# Fitting a minibinder to a Ferrovibrio response regulator

How do you cover an oily patch of protein without stranding the charged groups beside it? This site on a response regulator from Ferrovibrio mixes phenylalanine, valine, proline and methionine with glutamate and arginine. Burying the nonpolar groups is generally favorable, while burying a charge is costly unless a partner replaces its water.

Target sequence: MARILVAETDVPVREFIRRVLLQRGHEVVVVNDGAEAVVKLARLPFDLLLADVAMPNMDGVELSLKVARDFPDLPMLMMSSDTIQRRRSHDIENLIVILQRPFTMVALNDAVERALGVNAVAAGQPAD

Starting minibinder, 86 residues: SLLRYILEIIHYYTWTSLDAVMMQFEEGSPDWLEIDRVLDELFNAMVYVDELFDNGKEGTEEFDDAVDKFLSIVKEAVNLIIDFLN

A model of the two together, with the target as the first chain:
């Protein structure tokens, strides 16, 4: 079980994500944009930030940079509707995965568990 | 598997499209409640199909029945979407 912050402006997609993560037993807090995400991060501890790249007011890249500076131990999972977002950001050390839409429940859950499992595996040897 | 990927993508688009339709109705109205029920059934049906995939049940009668049930709910969801577009 983990507490996950989801920043996504597309309401049907946000609810889809919320249901998928709740089914896996996670605690989920959802917000509409990056500014709300920052407010929630200041008030509650989270184990993962899941954010859309294309958000109004504060886009996902801008949010990621702020989070990487203010919350360096918080892993981030970014979502994109663009078919070609293959560039890796070398300036965002805690960015785990870029997930393209549409995504499967399997792909979403895998990405989340990899992001959460990094801390557990990093204690020594790969669990493989 | 390719089958699992196709079913999951059908689920993603069907579920999100029907949820978008639901947003046009007042929460708690009869139409809202009908769509919400179908959204729940659709999600739960796909979860069950995924569990059968995870347990290696592909090819069993139980699996075939689960997929048929999921697809019947997809058809119900699509009919609702079409009804509100027309």
């Amino acid at each position: 079980m983990a507490r996950i912050l989801v920043a996504e402006t597309d309401v049907p997609v946000r609810e889809f994500i919320r249901r998928v993560l709740l089914q896996r037993g996670h605690e989920v807090v959802v917000v509409n944009d990056g500014a709300e995400a920052v407010v929630k991060l200041a008030r509650l501890p989270f184990d993962l930030l899941l954010a859309d790249v294309a958000m109004p007011n504060m886009d996902g890249v801008e949010l990621s940079l702020k989070v990487a500076r203010d919350f360096p131990d918080l892993p981030m999972l970014m979502m994109s509707s663009d078919t070609i977002q293959r560039r890796r950001s070398h300036d965002i050390e805690n960015l785990i995965v870029i997930l393209q839409r549409p995504f499967t429940m399997v792909a979403l859950n895998d990405a989340v568990e990899r992001a959460l499992g990094v801390n557990a595996v990093a204690a020594g040897q790969p669990a493989d | 598997s390719l089958l699992r990927y196709i079913l999951e993508i059908i689920h993603y688009y069907t579920w999100t499209s029907l949820d978008a339709v639901m947003m046009q109705f007042e929460e708690g109205s009869p139409d809202w409640l009908e769509i919400d029920r179908v959204l729940d059934e659709l999600f739960n049906a796909m979860v069950y199909v995924d569990e059968l995939f995870d347990n290696g049940k592909e090819g069993t009668e139980e699996f075939d029945d689960a997929v048929d049930k999921f697809l019947s709910i997809v058809k119900e969801a699509v009919n609702l979407i079409i009804d509100f577009l027309n």

Every structure and every shift in binding here comes from computation, not measurement. Each design makes two mutations in the incumbent, the best binder so far. The first incumbent is the starting sequence, which cannot be placed reliably on the target.

## Design 1: Asp19 to Met, Asp40 to Arg

What happens when the binder gives up two acids, with Asp19 to Met in helix 1 and Asp40 to Arg in helix 2?

Result: Predicted binding is weaker, and the incumbent stays. Neither version has a dependable pose, so contacts cannot explain the loss.

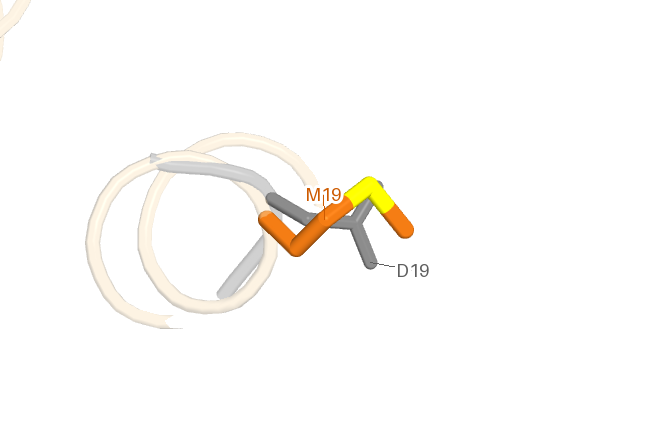
Asp19 to Met, with the old binder laid onto the new pose and no target residue near enough to draw; close-ups show old side chains gray, new ones orange and target residues blue. Dashes in these pictures mark polar contacts in a single prediction; a bond that most other predictions lack is treated as absent in the text.

## Design 2: Thr16 to Trp, Phe43 to Tyr

Does it help to add a large ring and a ring hydroxyl, through Thr16 to Trp and Phe43 to Tyr?

Result: Predicted affinity is lower. The extra aromatic surface brings no trustworthy placement, and both mutations are dropped.

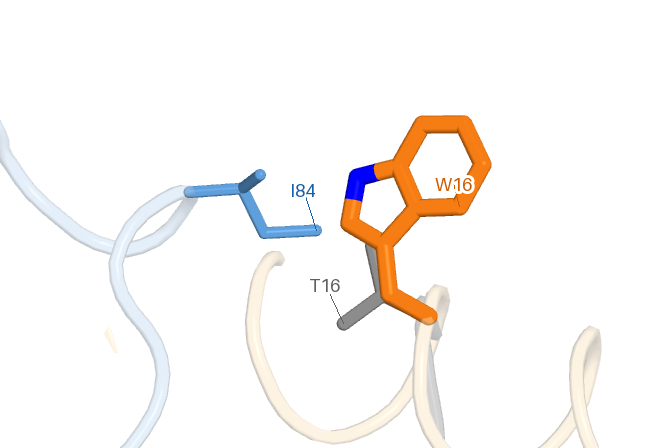
Thr16 to Trp near target Ile84, with the old binder laid onto the new pose.

## Design 3: Tyr13 to His, Trp15 to Ser

How does helix 1 fare with smaller, more polar side chains, from Tyr13 to His and Trp15 to Ser?

Result: The pair weakens predicted binding. Lost packing surface is a possible cause, but the pose remains too uncertain to tell.

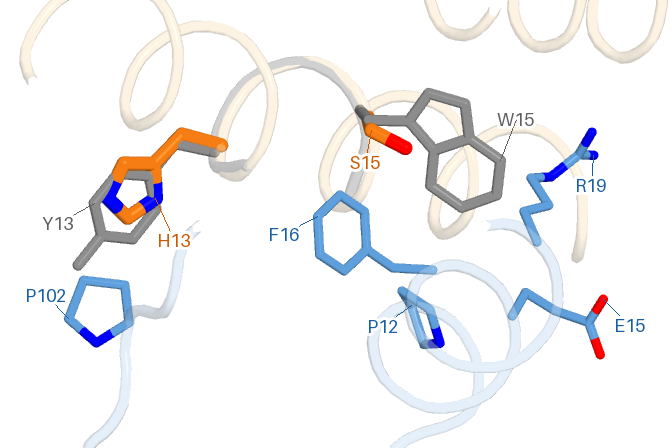
Trp15 to Ser and Tyr13 to His, with target Pro12, Glu15, Phe16, Arg19 and Pro102.

## Design 4: Tyr13 to Phe, Val47 to Ile

What comes of two conservative mutations, Tyr13 to Phe and Val47 to Ile?

Result: Predicted affinity is essentially unchanged. A pose does emerge, with binder Phe13 against target Pro102 and binder Ile47 against target Gln23 and Met105. These contacts bring no clear advantage, so the starting sequence remains the incumbent.

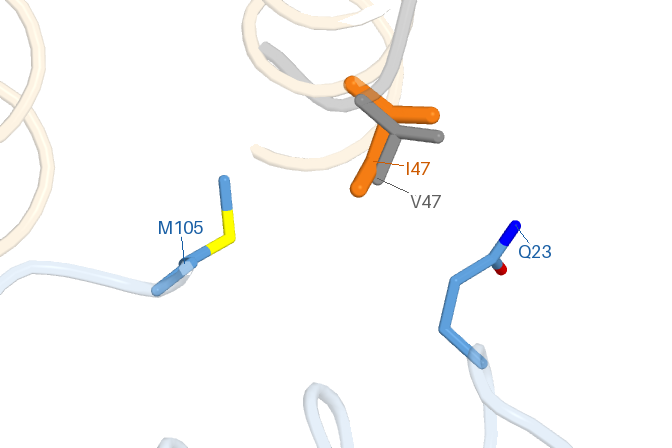
Val47 to Ile beside target Gln23 and Met105.

## Design 5: Tyr12 to Glu, Ala20 to Leu

Can helix 1 use an acid and a larger aliphatic group, supplied by Tyr12 to Glu and Ala20 to Leu?

Result: Binding is predicted to be weaker. Without a credible pose, the loss cannot be traced to either mutation.

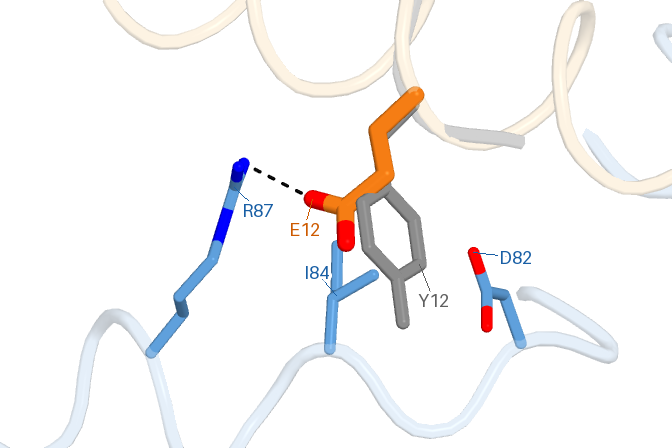
Tyr12 to Glu near target Asp82, Ile84 and Arg87, with the old binder laid onto the new pose.

## Design 6: Tyr12 to Glu, Thr16 to Ile

What if Tyr12 to Glu comes instead with Thr16 to Ile, which keeps a branched shape but removes a hydroxyl?

Result: Computed affinity is again lower, and the placement unresolved. The shared glutamate is a suspect, though it is never tested alone.

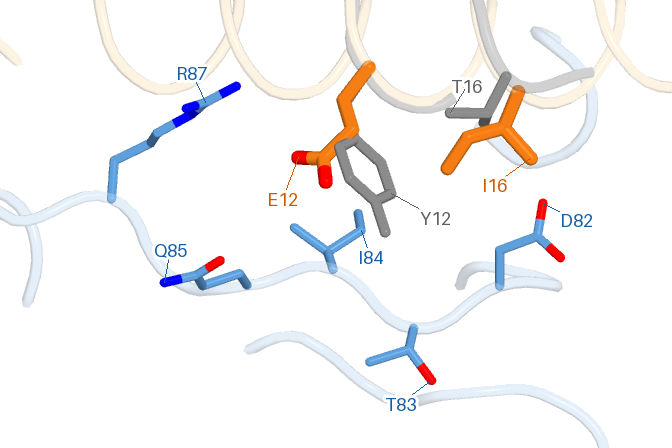
Tyr12 to Glu and Thr16 to Ile near target Asp82, Ile84 and Arg87, with the old binder laid onto the new pose.

## Design 7: Tyr5 to Phe, Met22 to Lys

How does helix 1 respond to losing a hydroxyl and gaining a charge, through Tyr5 to Phe and Met22 to Lys?

Result: Predicted binding is stronger, and this design becomes the incumbent. It has a defined pose, with binder Phe5 resting on target Thr104. Binder Lys22 lies near target Arg19, a pairing of like charges that should be unfavorable. Easier burial of the ring may explain the gain, but neither mutation is isolated.

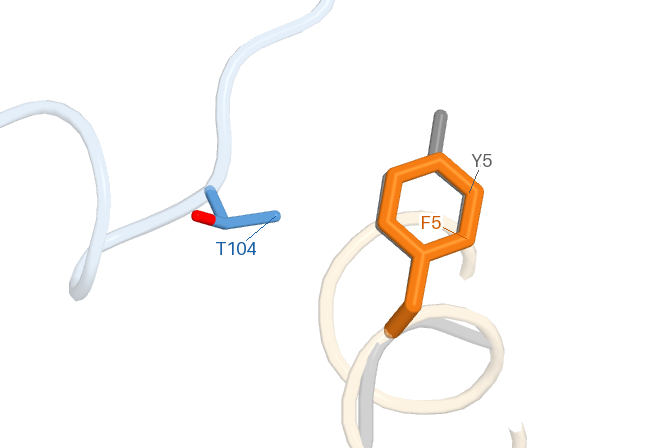
Tyr5 to Phe beside target Thr104.

## Design 8: Phe5 to Ser, Phe43 to Trp

What follows when Phe5 to Ser removes one ring and Phe43 to Trp enlarges another?

Result: Predicted affinity falls below the new incumbent's, and the pose becomes uncertain. Serine lacks the ring that covers target Thr104. Binder Phe43 nestles among target Arg19, Val20, Gln23 and Met105, where tryptophan may fit poorly.

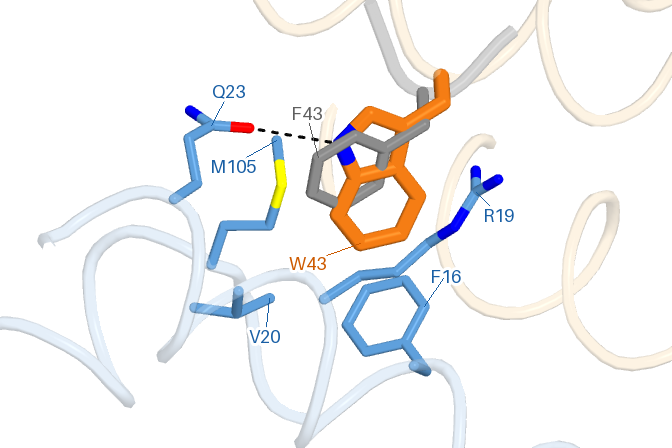
Phe43 to Trp among target Phe16, Arg19, Val20, Gln23 and Met105.

## Design 9: Tyr12 to Leu, Asp36 to Glu

Tyr12 to Leu keeps hydrophobic bulk and Asp36 to Glu keeps a charge, so how much changes?

Result: Predicted binding is far weaker, with no reliable pose. In the incumbent, Tyr12 spans target Phe16, Pro102 and Phe103, whereas binder Asp36 only grazes target Arg19. Losing a ring that bridges the target's helix and loop seems the likelier cause.

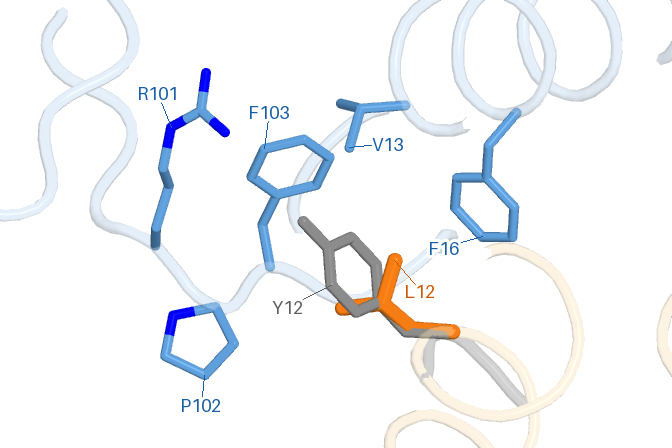
Tyr12 to Leu, with target Val13, Phe16, Arg101, Pro102 and Phe103.

## Design 10: His11 to Asn, Tyr13 to Arg

What do an amide and a positive charge offer, through His11 to Asn and Tyr13 to Arg?

Result: Modelled affinity is much lower, and the placement becomes doubtful. The incumbent lays His11 against target Phe16 and Met105, and its Tyr13 against target Pro102. These nonpolar partners may be poorly served by the strongly hydrated replacements.

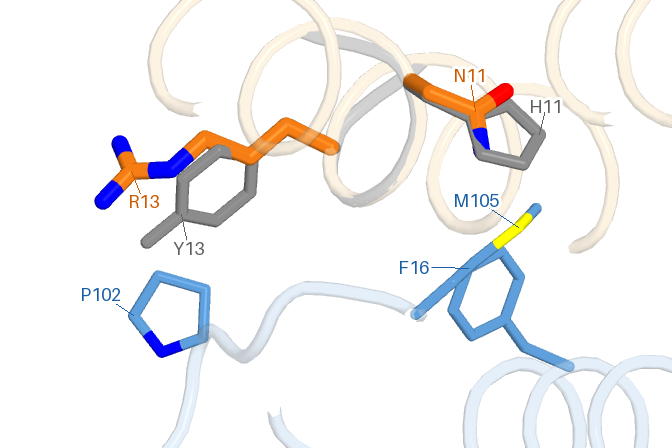
His11 to Asn and Tyr13 to Arg, with target Phe16, Pro102 and Met105.

## Design 11: Ala20 to Ser, Asp50 to Tyr

Does the binder benefit from a hydroxyl in helix 1 and a ring in helix 2, with Ala20 to Ser and Asp50 to Tyr?

Result: Predicted binding weakens sharply, and no clear pose survives. Binder Ala20 only brushes target Pro12, as binder Asp50 does target Met105 and Val106. Such faint contacts do not explain the loss, although tyrosine might crowd the target's surface.

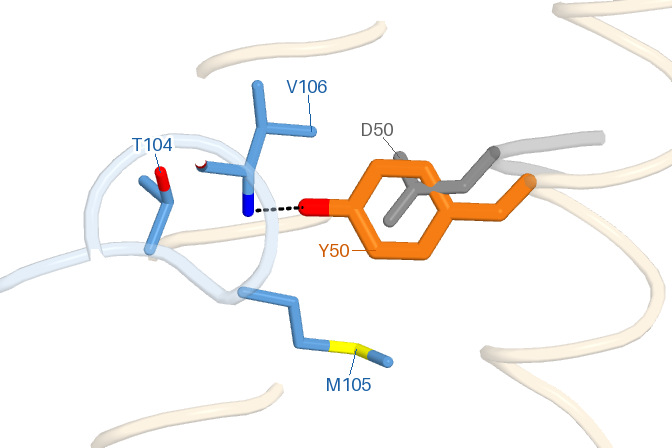
Asp50 to Tyr beside target Thr104, Met105 and Val106.

## Design 12: Tyr13 to Met, Trp15 to Asn

How do a flexible thioether and a small amide perform, in Tyr13 to Met and Trp15 to Asn?

Result: Far lower affinity is predicted. The incumbent's Tyr13 covers target Pro102, and its Trp15 lies across target Glu15, Phe16 and Arg19. Removing both rings probably costs too much packing, and the variant cannot be placed with confidence.

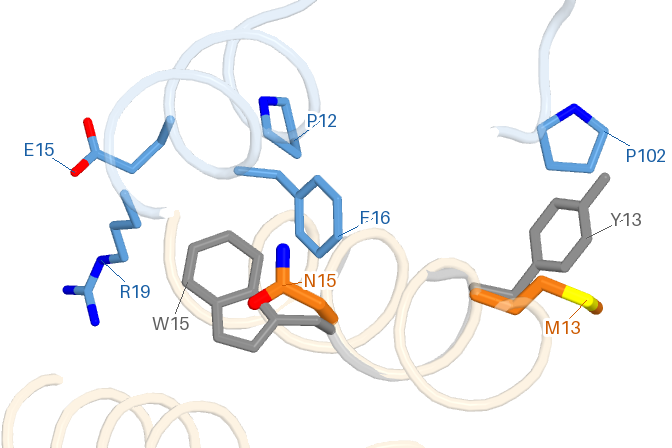
Tyr13 to Met and Trp15 to Asn, laid onto the earlier design's pose, near target Glu15, Phe16, Arg19 and Pro102.

## Design 13: Phe5 to Ser, Glu8 to Leu

What if polar and nonpolar character trade places early in helix 1, through Phe5 to Ser and Glu8 to Leu?

Result: Computed binding is much weaker, and the pose is unsettled. Binder Glu8 sits against target Thr104 and Met105 and hydrogen-bonds to the latter's backbone, which a leucine side chain cannot do. The binder's ring on target Thr104 also goes, so both losses may contribute.

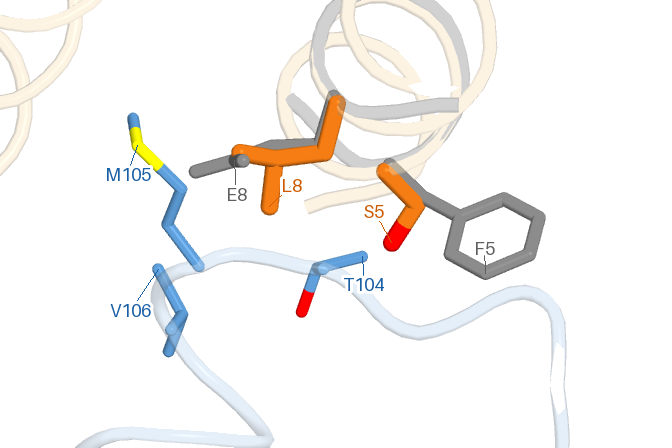
Phe5 to Ser and Glu8 to Leu, laid onto the earlier design's pose, with target Thr104, Met105 and Val106.

## Design 14: Ser17 to Ala, Asp19 to Tyr

What happens when Ser17 to Ala and Asp19 to Tyr make helix 1 less polar?

Result: Predicted binding is far stronger, and both mutations pass into the new incumbent. Binder Tyr19 keeps the aspartate's contact with target Pro12 and also reaches target Glu15, plausibly adding packing while removing an acid near another acid. Binder position 17 has no lasting target contact in either form, but alanine may stabilize the helix, so the credit cannot be divided. Elsewhere, target Arg19 gains a hydrogen bond from binder Asn44 and loses its packing with binder Trp15.

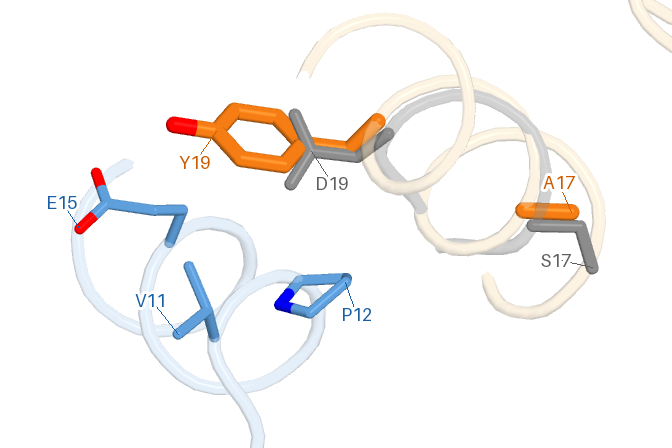
Asp19 to Tyr and Ser17 to Ala, with target Val11, Pro12 and Glu15.

## Design 15: Tyr19 to Met, Phe43 to Tyr

How does the binder fare when Tyr19 to Met removes a ring and Phe43 to Tyr adds a hydroxyl?

Result: Predicted affinity drops steeply. Both new side chains keep their predecessors' partners, yet binder Asn44 loses its hydrogen bond to target Arg19, and binder Val47 leaves target Gln23. The hydroxyl may disturb the seating of helix 2, though methionine could share the blame.

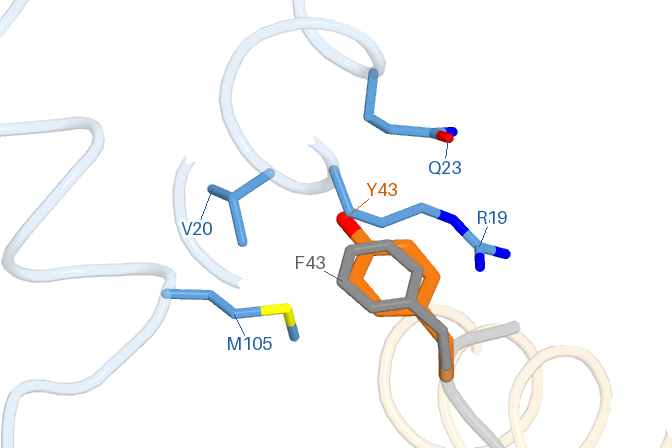
Phe43 to Tyr among target Arg19, Val20, Gln23 and Met105.

## Design 16: His11 to Phe, Trp15 to Tyr

What comes of exchanging rings for other rings, with His11 to Phe and Trp15 to Tyr?

Result: Binding is weaker in the prediction. Binder Phe11 still meets target Phe16 and Met105. Binder Tyr15 keeps target Phe16, loses target Glu15 and hydrogen-bonds to target Arg19. Meanwhile, binder Asn44 loses its bond to that arginine and binder Phe43 leaves target Met105, so the new bond apparently fails to cover the losses.

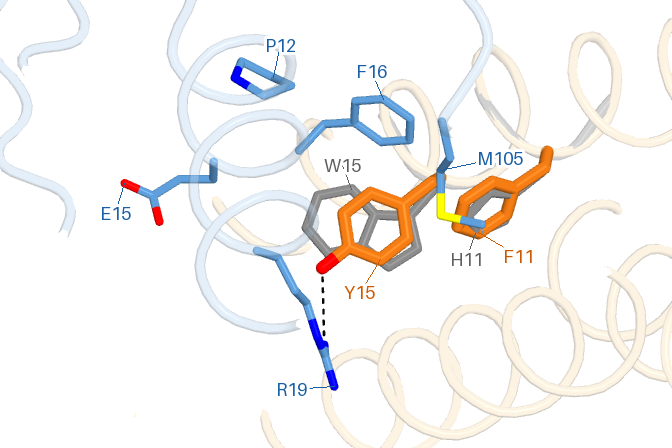
Trp15 to Tyr and His11 to Phe, with target Pro12, Glu15, Phe16, Arg19 and Met105.

## Design 17: Ala20 to Met, Phe43 to Glu

Does a longer side chain in helix 1 with an acid in helix 2 pay off, as Ala20 to Met and Phe43 to Glu?

Result: Expected affinity is far lower, with no dependable pose. Glutamate could in principle pair with target Arg19, but it replaces a ring that also covers nonpolar target Val20 and Met105. Methionine may additionally crowd target Pro12, which the alanine just skims.

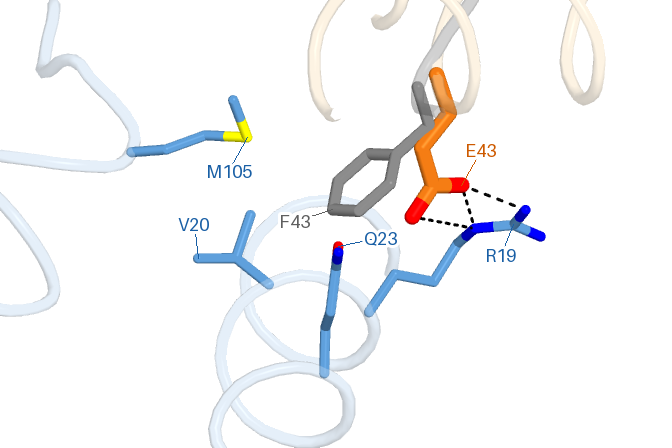
Phe43 to Glu among target Arg19, Val20, Gln23 and Met105.

## Design 18: Phe43 to Arg, Asp50 to Asn

What about a more positive helix 2, through Phe43 to Arg and Asp50 to Asn?

Result: Predicted binding is much weaker, and the placement is again unclear. Binder Asp50 has only glancing contact with target Met105 and Val106, so suspicion falls on the arginine, which would bring a like charge toward target Arg19 and disrupt nonpolar packing.

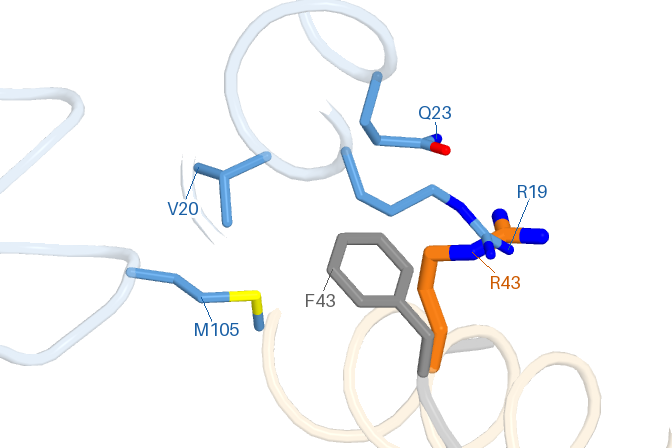
Phe43 to Arg, laid onto the earlier design's pose, with target Arg19, Val20, Gln23 and Met105.

## Design 19: Tyr13 to Leu, Phe43 to Leu

How do aliphatic side chains compare with aromatic ones, in Tyr13 to Leu and Phe43 to Leu?

Result: Predicted affinity is lower, though the pose holds. Binder Leu13 scarcely reaches target Pro102, and binder Leu43 retains only target Arg19. That arginine gains packing from binder Trp15 and a salt bridge with binder Asp36, but loses its hydrogen bond with binder Asn44 and has binder Lys22 close by. The leucines seem too small to replace the rings.

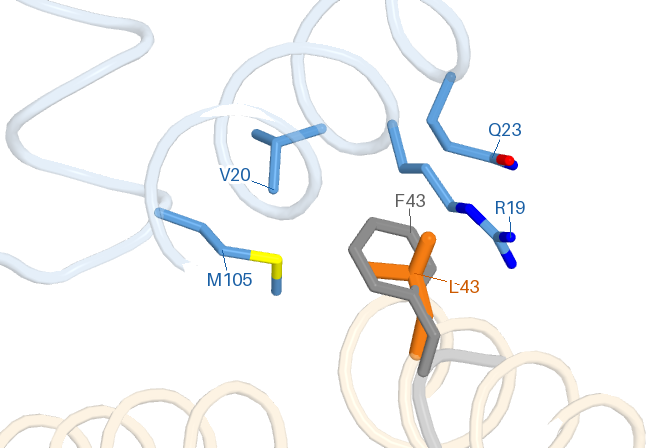
Phe43 to Leu, with target Arg19, Val20, Gln23 and Met105.

## The final incumbent

Design 14 is the best overall, with far stronger predicted binding than the start and a confidently modelled interface. It carries Tyr5 to Phe, Ser17 to Ala, Asp19 to Tyr and Met22 to Lys.

Final sequence: SLLRFILEIIHYYTWTALYAVKMQFEEGSPDWLEIDRVLDELFNAMVYVDELFDNGKEGTEEFDDAVDKFLSIVKEAVNLIIDFLN

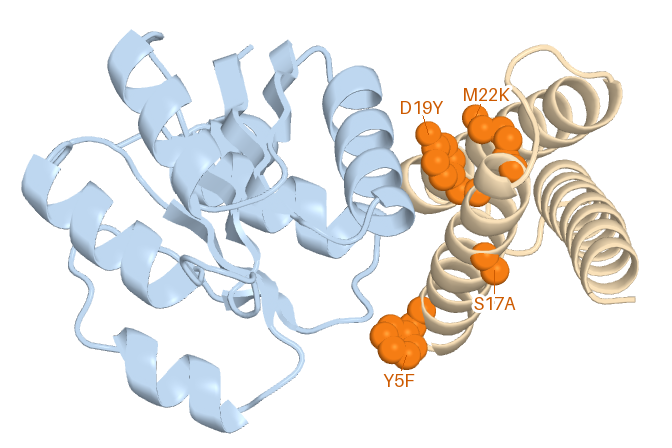
The final complex, with the target pale blue, the binder pale orange and side chains that differ from the start as orange spheres.

## What this target wants

The predictions favor a ring-rich face on binder helix 1. Its Phe5, Tyr12 and Tyr13 cover the target loop from Pro102 to Thr104, while its His11, Tyr12, Trp15 and Thr16 surround target Phe16. Binder Tyr19 extends this face to target Pro12 and Glu15. On helix 2, they favor phenylalanine at position 43, against target Arg19, Val20, Gln23 and Met105. Every design with a larger, smaller, hydroxylated or charged replacement there has lower predicted affinity.

The favored interface also gives polar groups specific partners: binder Glu8 bonds to the backbone of target Met105, and binder Asp40 and Asn44 meet target Arg19 with a salt bridge and a hydrogen bond.

Because the mutations come in pairs, each preference is an inference. Together, the predictions favor keeping those polar partners and avoiding small or charged replacements for the binder's interface rings, especially at positions 12, 13, 15 and 43.